Client: What surface does this antibody Fv cover on its target, a von Hippel-Lindau disease tumour suppressor beta domain-containing protein from Alcaligenaceae?

The target sequence is: MKRSLPVLPCEHEASLASIESHTPTEVTFLNDSDERVTVYWLGFDGNRVKYMDLAAGGSYRQQTYLSHPWVVAGANDRCLGLYLPRATRGVAVVGSPATR

The starting design is: VH: EVQLLESGPELVRLGASVKVSCKASGYSSDNYLMYWVKQSHGKSLEWIGYIYDLFGATSYNQKFKGKATLTVDKSSSTAFMHLNSLTSEDSAVYYCARVRGSRKLKQRTEYWGQGTSVTVSS VL: DIVMTQAAPSVPVTPGESVSISCRSSKSLLDPFGDMSLYWFLQRPGQSPQLLIYRASKRFSGVPDRFSGSGSGTAFTLRISKVEAEDVGVYYCMQALENPYTFGGGTKLDVK

Computed backbone of the complex, before any changes:
Amino acid sequence: MKRSLPVLPCEHEASLASIESHTPTEVTFLNDSDERVTVYWLGFDGNRVKYMDLAAGGSYRQQTYLSHPWVVAGANDRCLGLYLPRATRGVAVVGSPATR
Amino acid sequence: EVQLLESGPELVRLGASVKVSCKASGYSSDNYLMYWVKQSHGKSLEWIGYIYDLFGATSYNQKFKGKATLTVDKSSSTAFMHLNSLTSEDSAVYYCARVRGSRKLKQRTEYWGQGTSVTVSS
Amino acid sequence: DIVMTQAAPSVPVTPGESVSISCRSSKSLLDPFGDMSLYWFLQRPGQSPQLLIYRASKRFSGVPDRFSGSGSGTAFTLRISKVEAEDVGVYYCMQALENPYTFGGGTKLDVK
């Protein structure tokens, strides 16, 4: 069973910043969109810190912490979604599901 | 202003259990940690653990594993700490504290409850 | 466990004077993000602790600018300039680098 993280609405970014928890976890970012995206960590002051450019169809594993929010951005750094890690490993799926 | 209201003082018997509550007023944030801290009379502060409210994920001081259980009820904005198998060494004041990062304020916010006195009688 | 040491259990001070409170840790408090995971609290008589300083040197909102934190690695200092009568209480340092988070033994500021 894949543990997909819910996508939070981008308007929440203005109220989010990382909190020091020091409880390690992992997020797999999967770009299921048709465009290149950029993965950002929201630091302790809420500023975006770039971690990865991810081609369409690409994925990678990101070590992180509980209570550390992440932003995935598309063209012109437009927020596509926000992700909050869970204590168990999860997948941040970017983009629409395939037509099913 | 955020306020944390803890439940009232408890006088309990050896071997019993107690549940301390910590209610947050006027707030529905989903990205914060609730810490619990013990202060025995005349002693320093001891960190018990935290609960990450959104998912109920916990981290415990090993000293308190098996003694304390942290939970949260999101519908009432209330965090709970359950202490079991009470001994005289559990007599203390117990604080909750809520920690949140804020992009709008560009800083950490941290607020403490007023404390709950637990007295364990023989 | 990281041991936090506040060598002075109390410090007498006269209003208007400056005072420094020391805290040492048994290992470096530098976290993976380049910050010091060191916090200062004041507990006034009969009250809960309140945050003064986070990440060794950042003042919490509403804390007067006469409070400042400094230090790195294993040695940290809270400085209070122009002490006021309301500053009476016990000052605690805390580390949140690793589980269990630990507090120093406290330093009582005795304002005369």
């Amino acid at each position: 069973m894949k543990r997909s993280l819910p996508v939070l609405p981008c308007e929440h970014e203005a109220s989010l910043a990382s909190i020091e928890s020091h409880t390690p976890t992992e997020v797999t970012f999967l770009n299921d969109s048709d465009e290149r995206v950029t993965v950002y960590w929201l630091g302790f002051d809420g500023n975006r810190v770039k971690y990865m450019d991810l081609a369409a169809g690409g994925s990678y594993r990101q070590q992180t912490y509980l209570s550390h929010p992440w932003v995935v951005a598309g063209a012109n750094d437009r927020c596509l979604g926000l992700y909050l890690p869970r204590a168990t490993r999860g997948v941040a799926v970017v983009g629409s599901p395939a037509t099913r | 202003e955020v306020q944390l209201l803890e439940s009232g003082p408890e006088l309990v018997r050896l071997g019993a259990s107690v549940k301390v509550s910590c209610k947050a007023s006027g707030y529905s944030s989903d990205n914060y940690l609730m810490y619990w801290v013990k202060q025995s009379h005349g002693k320093s502060l001891e960190w018990i653990g935290y609960i990450y409210d959104l998912f109920g994920a916990t981290s415990y001081n090993q000293k308190f594993k098996g003694k304390a259980t942290l939970t949260v009820d999101k519908s009432s904005s209330t965090a709970f700490m359950h202490l079991n198998s009470l001994t005289s060494e559990d007599s203390a004041v117990y604080y909750c504290a809520r920690v949140r990062g804020s992009r709008k304020l560009k800083q950490r916010t941290e607020y403490w409850g007023q404390g709950t006195s637990v007295t364990v009688s023989s | 466990d990281i041991v936090m040491t506040q060598a002075a259990p109390s410090v007498p001070v006269t209003p208007g004077e400056s005072v420094s409170i020391s805290c040492r840790s048994s290992k470096s408090l530098l976290d993976p993000f380049g910050d010091m995971s060191l916090y200062w609290f004041l507990q006034r008589p009969g009250q809960s602790p309140q945050l003064l300083i986070y990440r060794a040197s950042k003042r919490f909102s509403g804390v007067p600018d006469r409070f400042s934190g400094s230090g790195s690695g294993t040695a940290f200092t809270l400085r209070i300039s122009k002490v006021e009568a309301e500053d009476v209480g016990v000052y605690y340092c805390m580390q949140a680098l690793e589980n269990p988070y630990t507090f120093g033994g406290g330093t009582k500021l005795d304002v005369k």

Consultant: Mostly loops. The heavy chain covers a short target helix around E13, the loop from L16 to T23, and patches around L66 and L84. The light chain meets target E20 and the aromatic residues W41, F44, Y65 and H68. Numbering is sequential along each chain, with no antibody scheme applied. All structures and outcomes here are model predictions, plausible but unconfirmed by measurement.

Client: Taking the start as our working design, what does heavy-chain N31P do?

Consultant: It is predicted to bind better and becomes the working design. In CDR-H1, N31 packs against target L16 and L84 and hydrogen-bonds to the A17 backbone. Proline keeps only L16, but heavy-chain D30 gains a hydrogen bond to target S15, and heavy-chain Y50 reaches target L66. Proline restricts the backbone, so it may hold the loop in a useful shape.

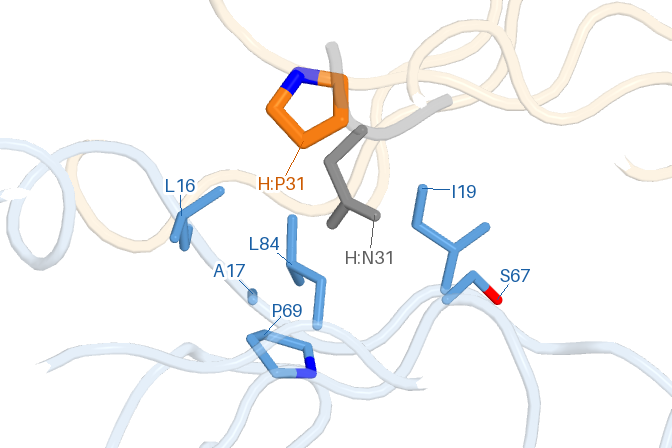
Heavy-chain N31P near target L16, A17 and L84, with the old side chain gray, the new one orange and target residues blue. Throughout, dashed lines are the polar contacts of just the one model drawn; the discussion ignores those that don't recur across predictions.

Client: What about heavy-chain R103W, in CDR-H3?

Consultant: That variant underperforms badly in silico. Arginine lies along target E13, A14, S15 and G46, forming a salt bridge with E13 and a hydrogen bond to the G46 backbone. Tryptophan only grazes A14 and S15, probably because a rigid, uncharged ring cannot follow the same path.

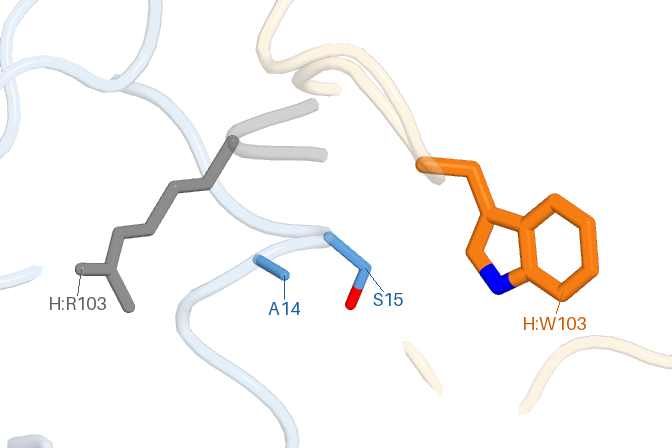
Heavy-chain R103W beside target A14 and S15, with the old binder overlaid on the new pose.

Client: And heavy-chain R103Y?

Consultant: It is predicted to bind worse, though less severely. Tyrosine still rests against target A14 and G46, but loses the salt bridge and backbone hydrogen bond. Both results suggest this site prefers arginine's flexible reach and polar tip, so R103 stays.

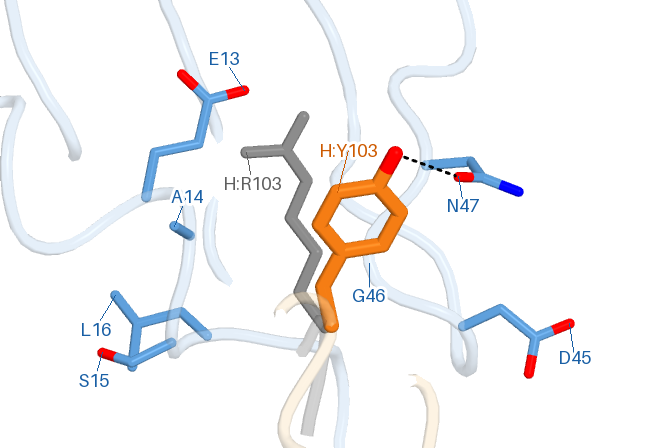
Heavy-chain R103Y among target E13, A14, S15 and G46.

Client: How does heavy-chain K106T fare?

Consultant: It underperforms in silico. This CDR-H3 lysine only brushes target D45 and N47, and threonine makes no lasting contact. Heavy-chain Y50 and S59 gain hydrogen bonds to target S21 and T23, respectively, so the contacts explain little. Losing a positive charge near D45 may be the cost.

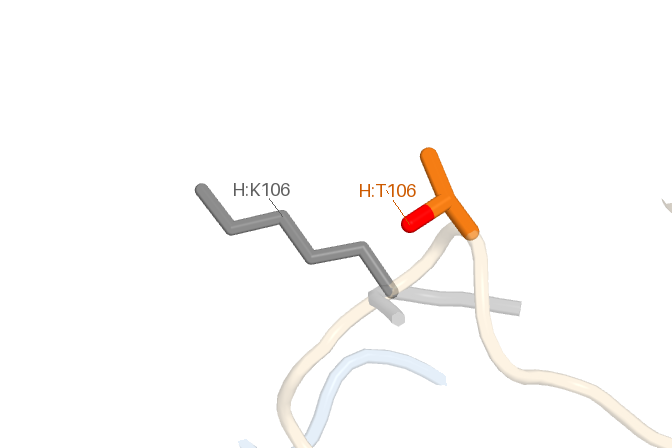
Heavy-chain K106T, with the old binder overlaid on the new pose and no target residue near enough to draw.

Client: What happens with light-chain N99L?

Consultant: The prediction is worse binding. N99, in CDR-L3, both packs against target H22 and hydrogen-bonds to it. Leucine is similar in size but has no polar group, and merely skims H22 and T23. The histidine seems to favor a polar partner.

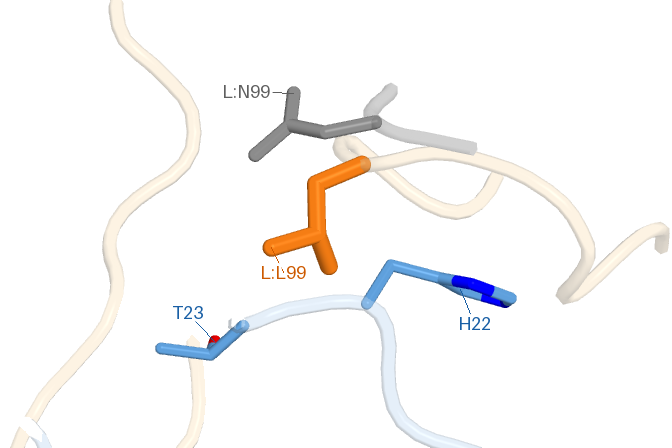
Light-chain N99L next to target H22 and T23.

Client: What about heavy-chain Y50T, in CDR-H2?

Consultant: It is predicted to bind far worse. Y50 lies against target S21, H22 and L66 and hydrogen-bonds to T23. Threonine is probably too short to span those residues, but the model cannot place this variant reliably, so its contacts are unknown.

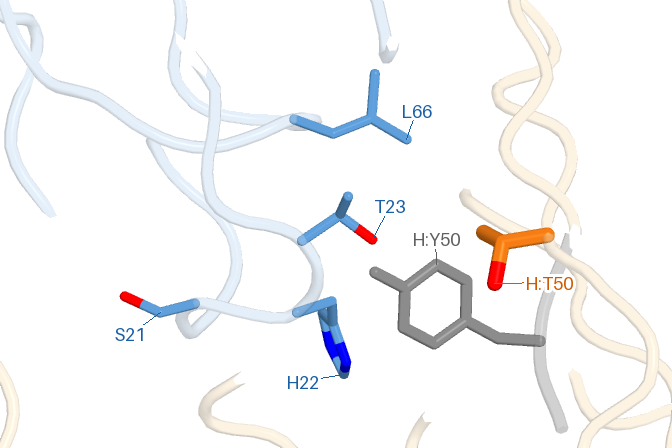
Heavy-chain Y50T with target S21, H22, T23 and L66.

Client: And heavy-chain Y52L, in the same loop?

Consultant: This underperforms by a wide margin in silico. The tyrosine ring sits against target L66 and S67, and a branched leucine may be a poor substitute for its flat face. That is tentative, since no dependable arrangement of the complex emerges.

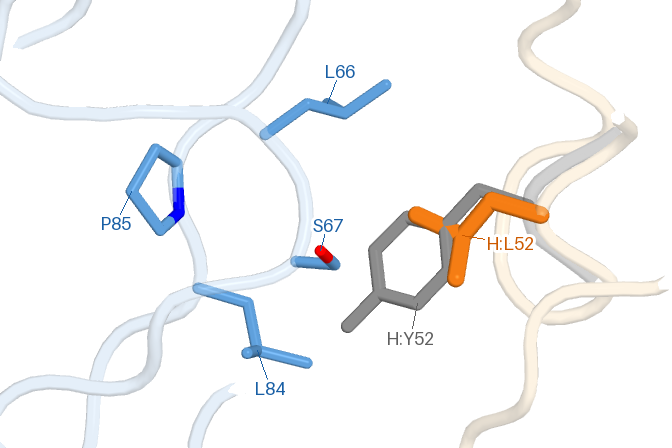
Heavy-chain Y52L near target L66 and S67.

Client: What does heavy-chain Y50L do?

Consultant: It is predicted to bind worse. Leucine makes only glancing contact with target S21 and L66, giving up tyrosine's packing on H22 and hydrogen bond to T23. Heavy-chain R103 also stops packing against target E13. Hydrophobicity alone appears insufficient at position 50.

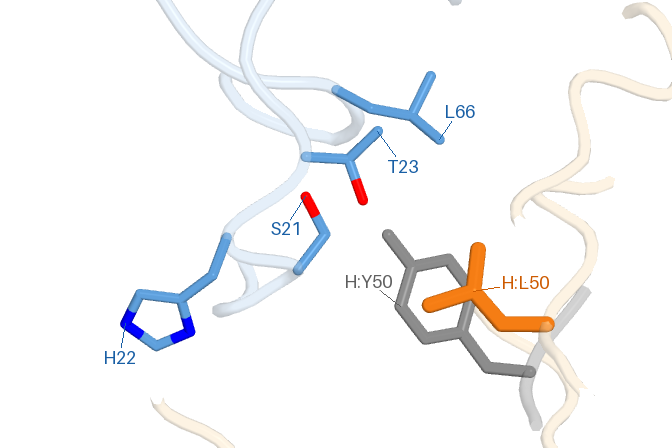
Heavy-chain Y50L beside target S21, H22, T23 and L66.

Client: How about heavy-chain F55Y?

Consultant: It strongly outperforms the working design in silico and replaces it. This CDR-H2 phenylalanine nestles against target P6, L84, P85 and R86. Tyrosine keeps all that packing and adds a hydrogen bond to the L84 backbone, so the likely benefit is a polar anchor on a ring that already fits. Heavy-chain Y50 also gains a hydrogen bond to the target S21 backbone, while heavy-chain P31 and R103 lose their packing on target L16 and E13, respectively.

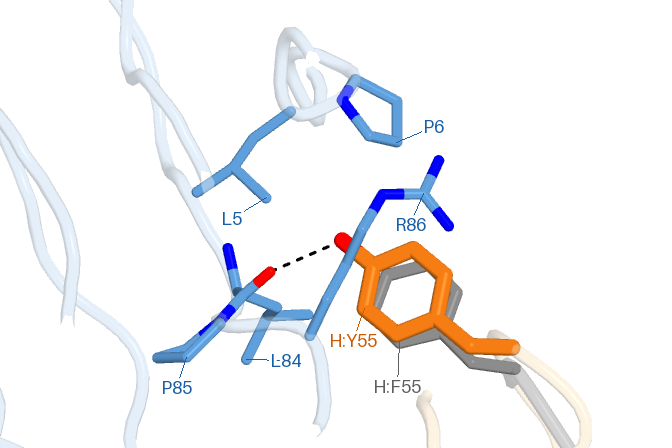
Heavy-chain F55Y among target P6, L84, P85 and R86.

Client: What about heavy-chain S29H, in CDR-H1?

Consultant: That substitution is predicted to bind worse. Serine scarcely reaches target H12, and the larger histidine finds no stable partner. Heavy-chain P31 regains target L16, but heavy-chain Y50 loses its bond to the target S21 backbone. These small shifts leave the cause unclear.

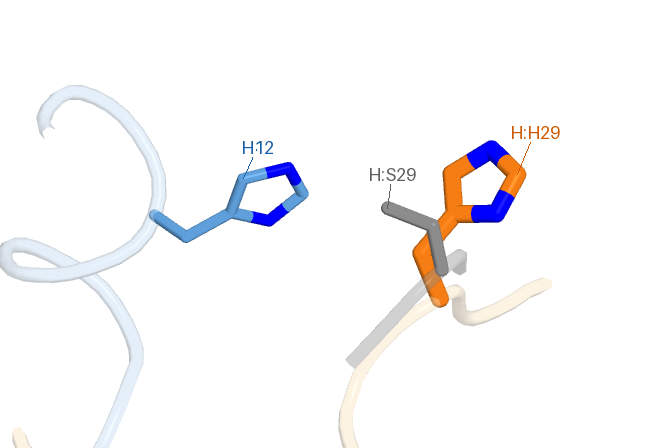
Heavy-chain S29H near target H12.

Client: How does heavy-chain Y50L fare with F55Y in place?

Consultant: Here it is predicted to bind far worse. Leucine packs only against target S21, losing L66 and the hydrogen bonds to S21 and T23. Heavy-chain P31 regains target L16, but heavy-chain D30, Y55 and R103 lose contacts with target L16, P85 and S15, respectively. Y50 may therefore help seat the whole heavy chain.

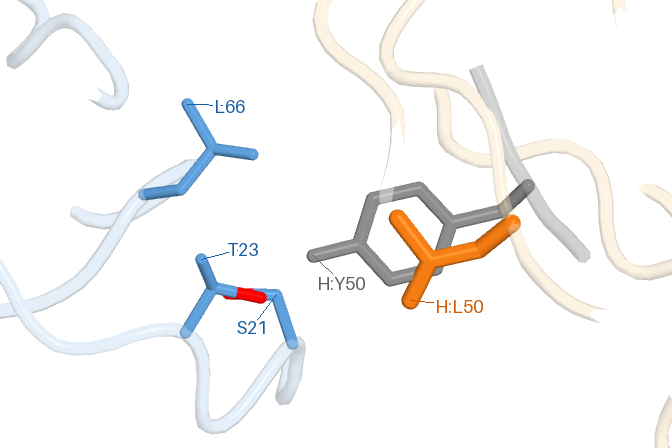
Heavy-chain Y50L with target S21, T23 and L66.

Client: And heavy-chain Y50F?

Consultant: It underperforms in silico. Phenylalanine preserves the packing on target S21 and L66 but lacks the hydrogen bonds to S21 and T23, and heavy-chain K106 slips off target D45. Only a hydroxyl separates these side chains, which suggests that it matters alongside the ring. Y50 stays.

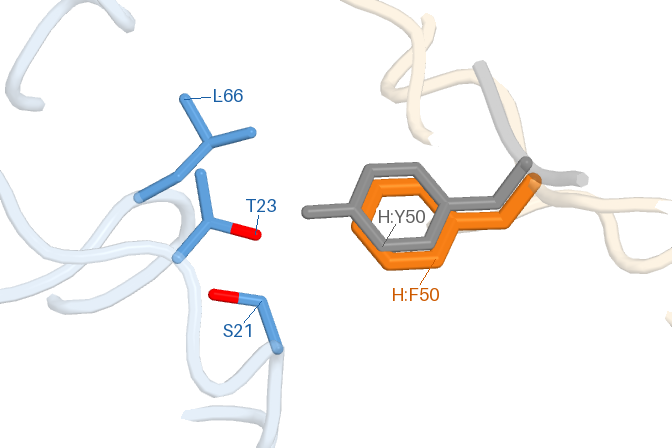
Heavy-chain Y50F against target S21, T23 and L66.

Client: What does heavy-chain A57D do?

Consultant: It is predicted to bind better, and it joins the working design. In CDR-H2, alanine touches only target L66. Aspartate keeps that contact, forms a salt bridge with R86, and packs against A87 while hydrogen-bonding to its backbone. Light-chain Y101 also settles against target H22. The new charge pairing plausibly outweighs the losses: heavy-chain L33 and Y50 give up contacts with target S21, and light-chain A96 loses a backbone hydrogen bond to target H22.

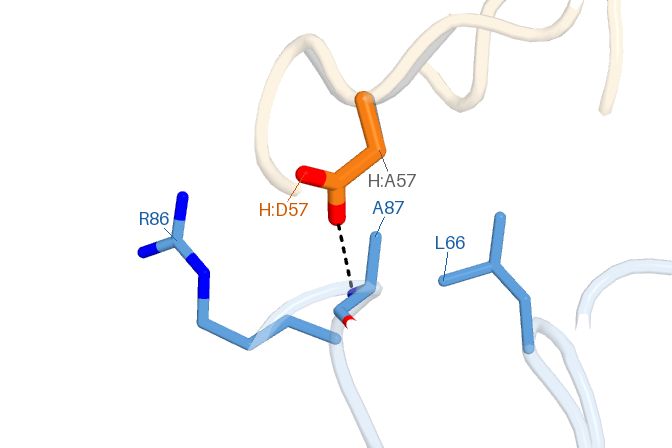
Heavy-chain A57D beside target L66, R86 and A87.

Client: What about light-chain D35T, in CDR-L1?

Consultant: It is predicted to bind about as well as the working design, which stays unchanged. Aspartate just grazes target F44, and threonine has no persistent contact, so there seems little to lose here.

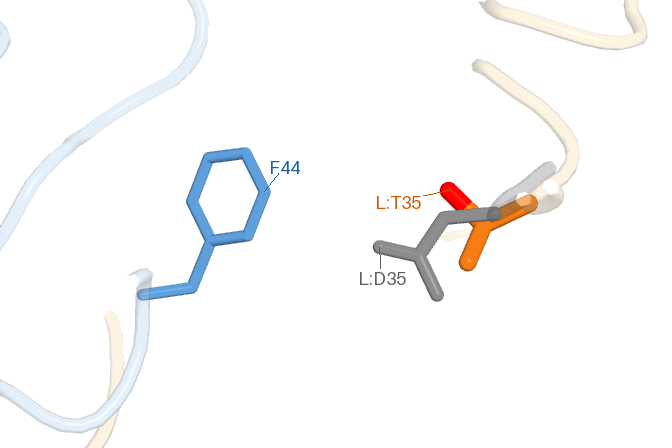
Light-chain D35T near target F44.

Client: And light-chain D31G, in that loop too?

Consultant: It performs about the same in silico and is not carried forward. Neither residue engages the target steadily. Neighboring light-chain P32 comes to rest on target Y65, with no evident benefit.

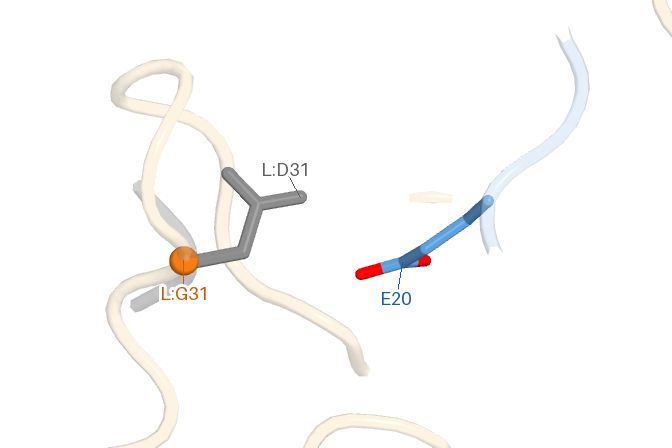
Light-chain D31G with target E20.

Client: How does heavy-chain S102L fare?

Consultant: It is predicted to bind much worse. This CDR-H3 serine lightly touches target S15 and A17. Leucine packs against S15, but the adjacent heavy-chain R103 loses its own packing there and its hydrogen bonds to the target S15 and G46 backbones. New contacts from heavy-chain Y35 and light-chain Y39 to target E20, and from light-chain Y54 to target D45, do not compensate. The added bulk probably displaces the arginine.

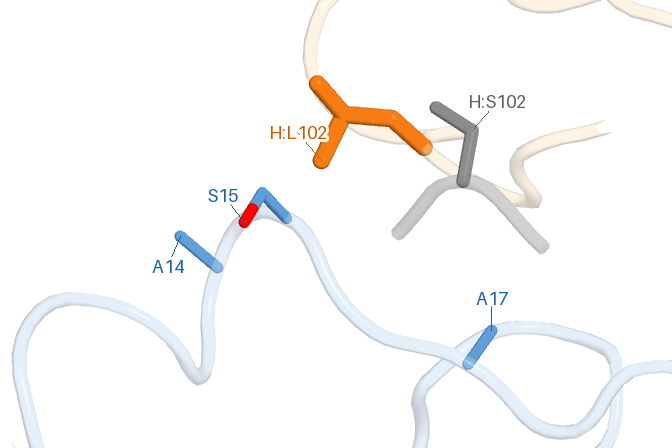
Heavy-chain S102L beside target A14, S15 and A17.

Client: What about heavy-chain D30N?

Consultant: Predicted binding is essentially unchanged, so D30 stays. Asparagine keeps aspartate's hydrogen bond to target S15 and its packing on L16, and adds a hydrogen bond to H12. The negative charge appears dispensable, and the extra bond brings no clear return.

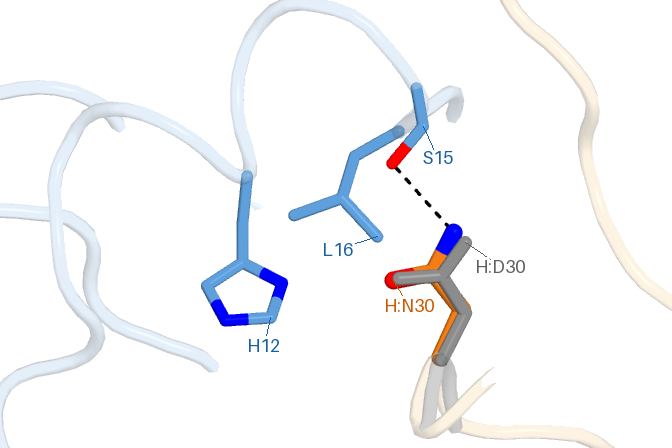
Heavy-chain D30N with target H12, S15 and L16.

Client: And heavy-chain Y52G?

Consultant: It underperforms in silico. Removing the ring forfeits its packing on target L66 and S67, and heavy-chain D57 loses L66 too. Heavy-chain P31, L54 and R100 pick up contacts with target L16, L8 and S15, respectively, without making up the difference. Leucine's larger penalty arose in an earlier working design, so the two are not directly comparable, but both favor keeping tyrosine.

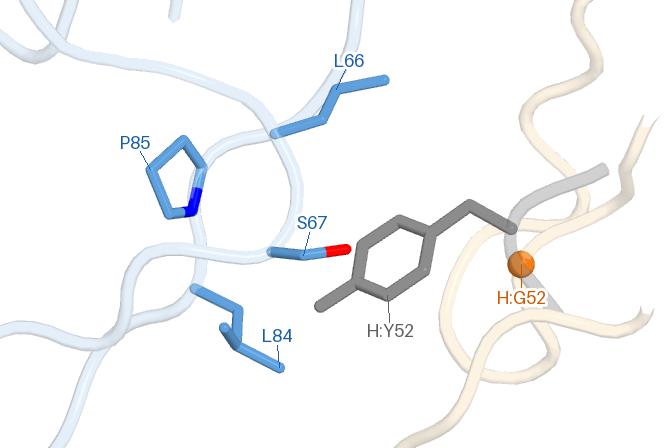
Heavy-chain Y52G near target L66 and S67.

Client: Which design comes out best overall?

Consultant: The one carrying heavy-chain N31P, F55Y and A57D. It is predicted to bind far better than the start, and the model is confident about its interface.

Its sequence is: VH: EVQLLESGPELVRLGASVKVSCKASGYSSDPYLMYWVKQSHGKSLEWIGYIYDLYGDTSYNQKFKGKATLTVDKSSSTAFMHLNSLTSEDSAVYYCARVRGSRKLKQRTEYWGQGTSVTVSS VL: DIVMTQAAPSVPVTPGESVSISCRSSKSLLDPFGDMSLYWFLQRPGQSPQLLIYRASKRFSGVPDRFSGSGSGTAFTLRISKVEAEDVGVYYCMQALENPYTFGGGTKLDVK

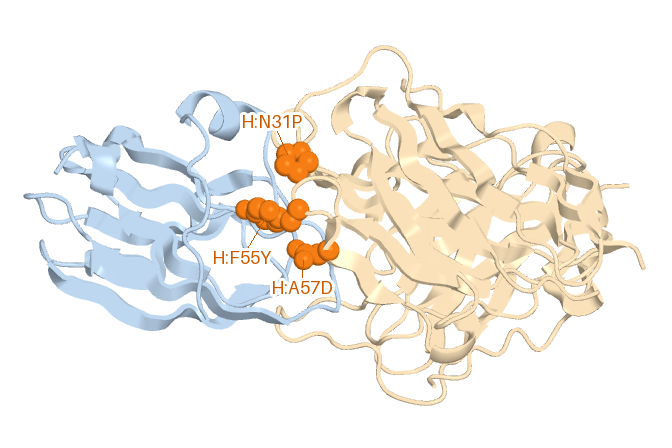
The whole final complex, with the target pale blue, the binder pale orange and the side chains that differ from the start as orange spheres.

Client: So what does this target want from a binder?

Consultant: The predictions favor aromatic packing backed by well-placed polar groups, especially in CDR-H2. That means heavy-chain Y50 against target H22 and T23, Y52 against L66 and S67, Y55 bonding to the L84 backbone, and D57 pairing with R86.

Elsewhere on the heavy chain, they favor proline at 31, a small residue at 102, lysine at 106 near target D45, and arginine at 103, which ends up hydrogen-bonded to target S15, G46 and N47. On the light chain, polar N99 suits target H22. Light-chain F33 in the target's aromatic patch, and light-chain Y39 and heavy-chain R108 at target E20, also contribute contacts, though no variant tests them.

Heavy-chain 30 and light-chain 31 and 35 tolerate the substitutions tried. The predictions argue against shrinking the CDR-H2 tyrosines, replacing hydrogen-bonding side chains with purely hydrophobic ones, adding bulk at heavy-chain 29 or 102, and putting an aromatic ring in place of heavy-chain R103.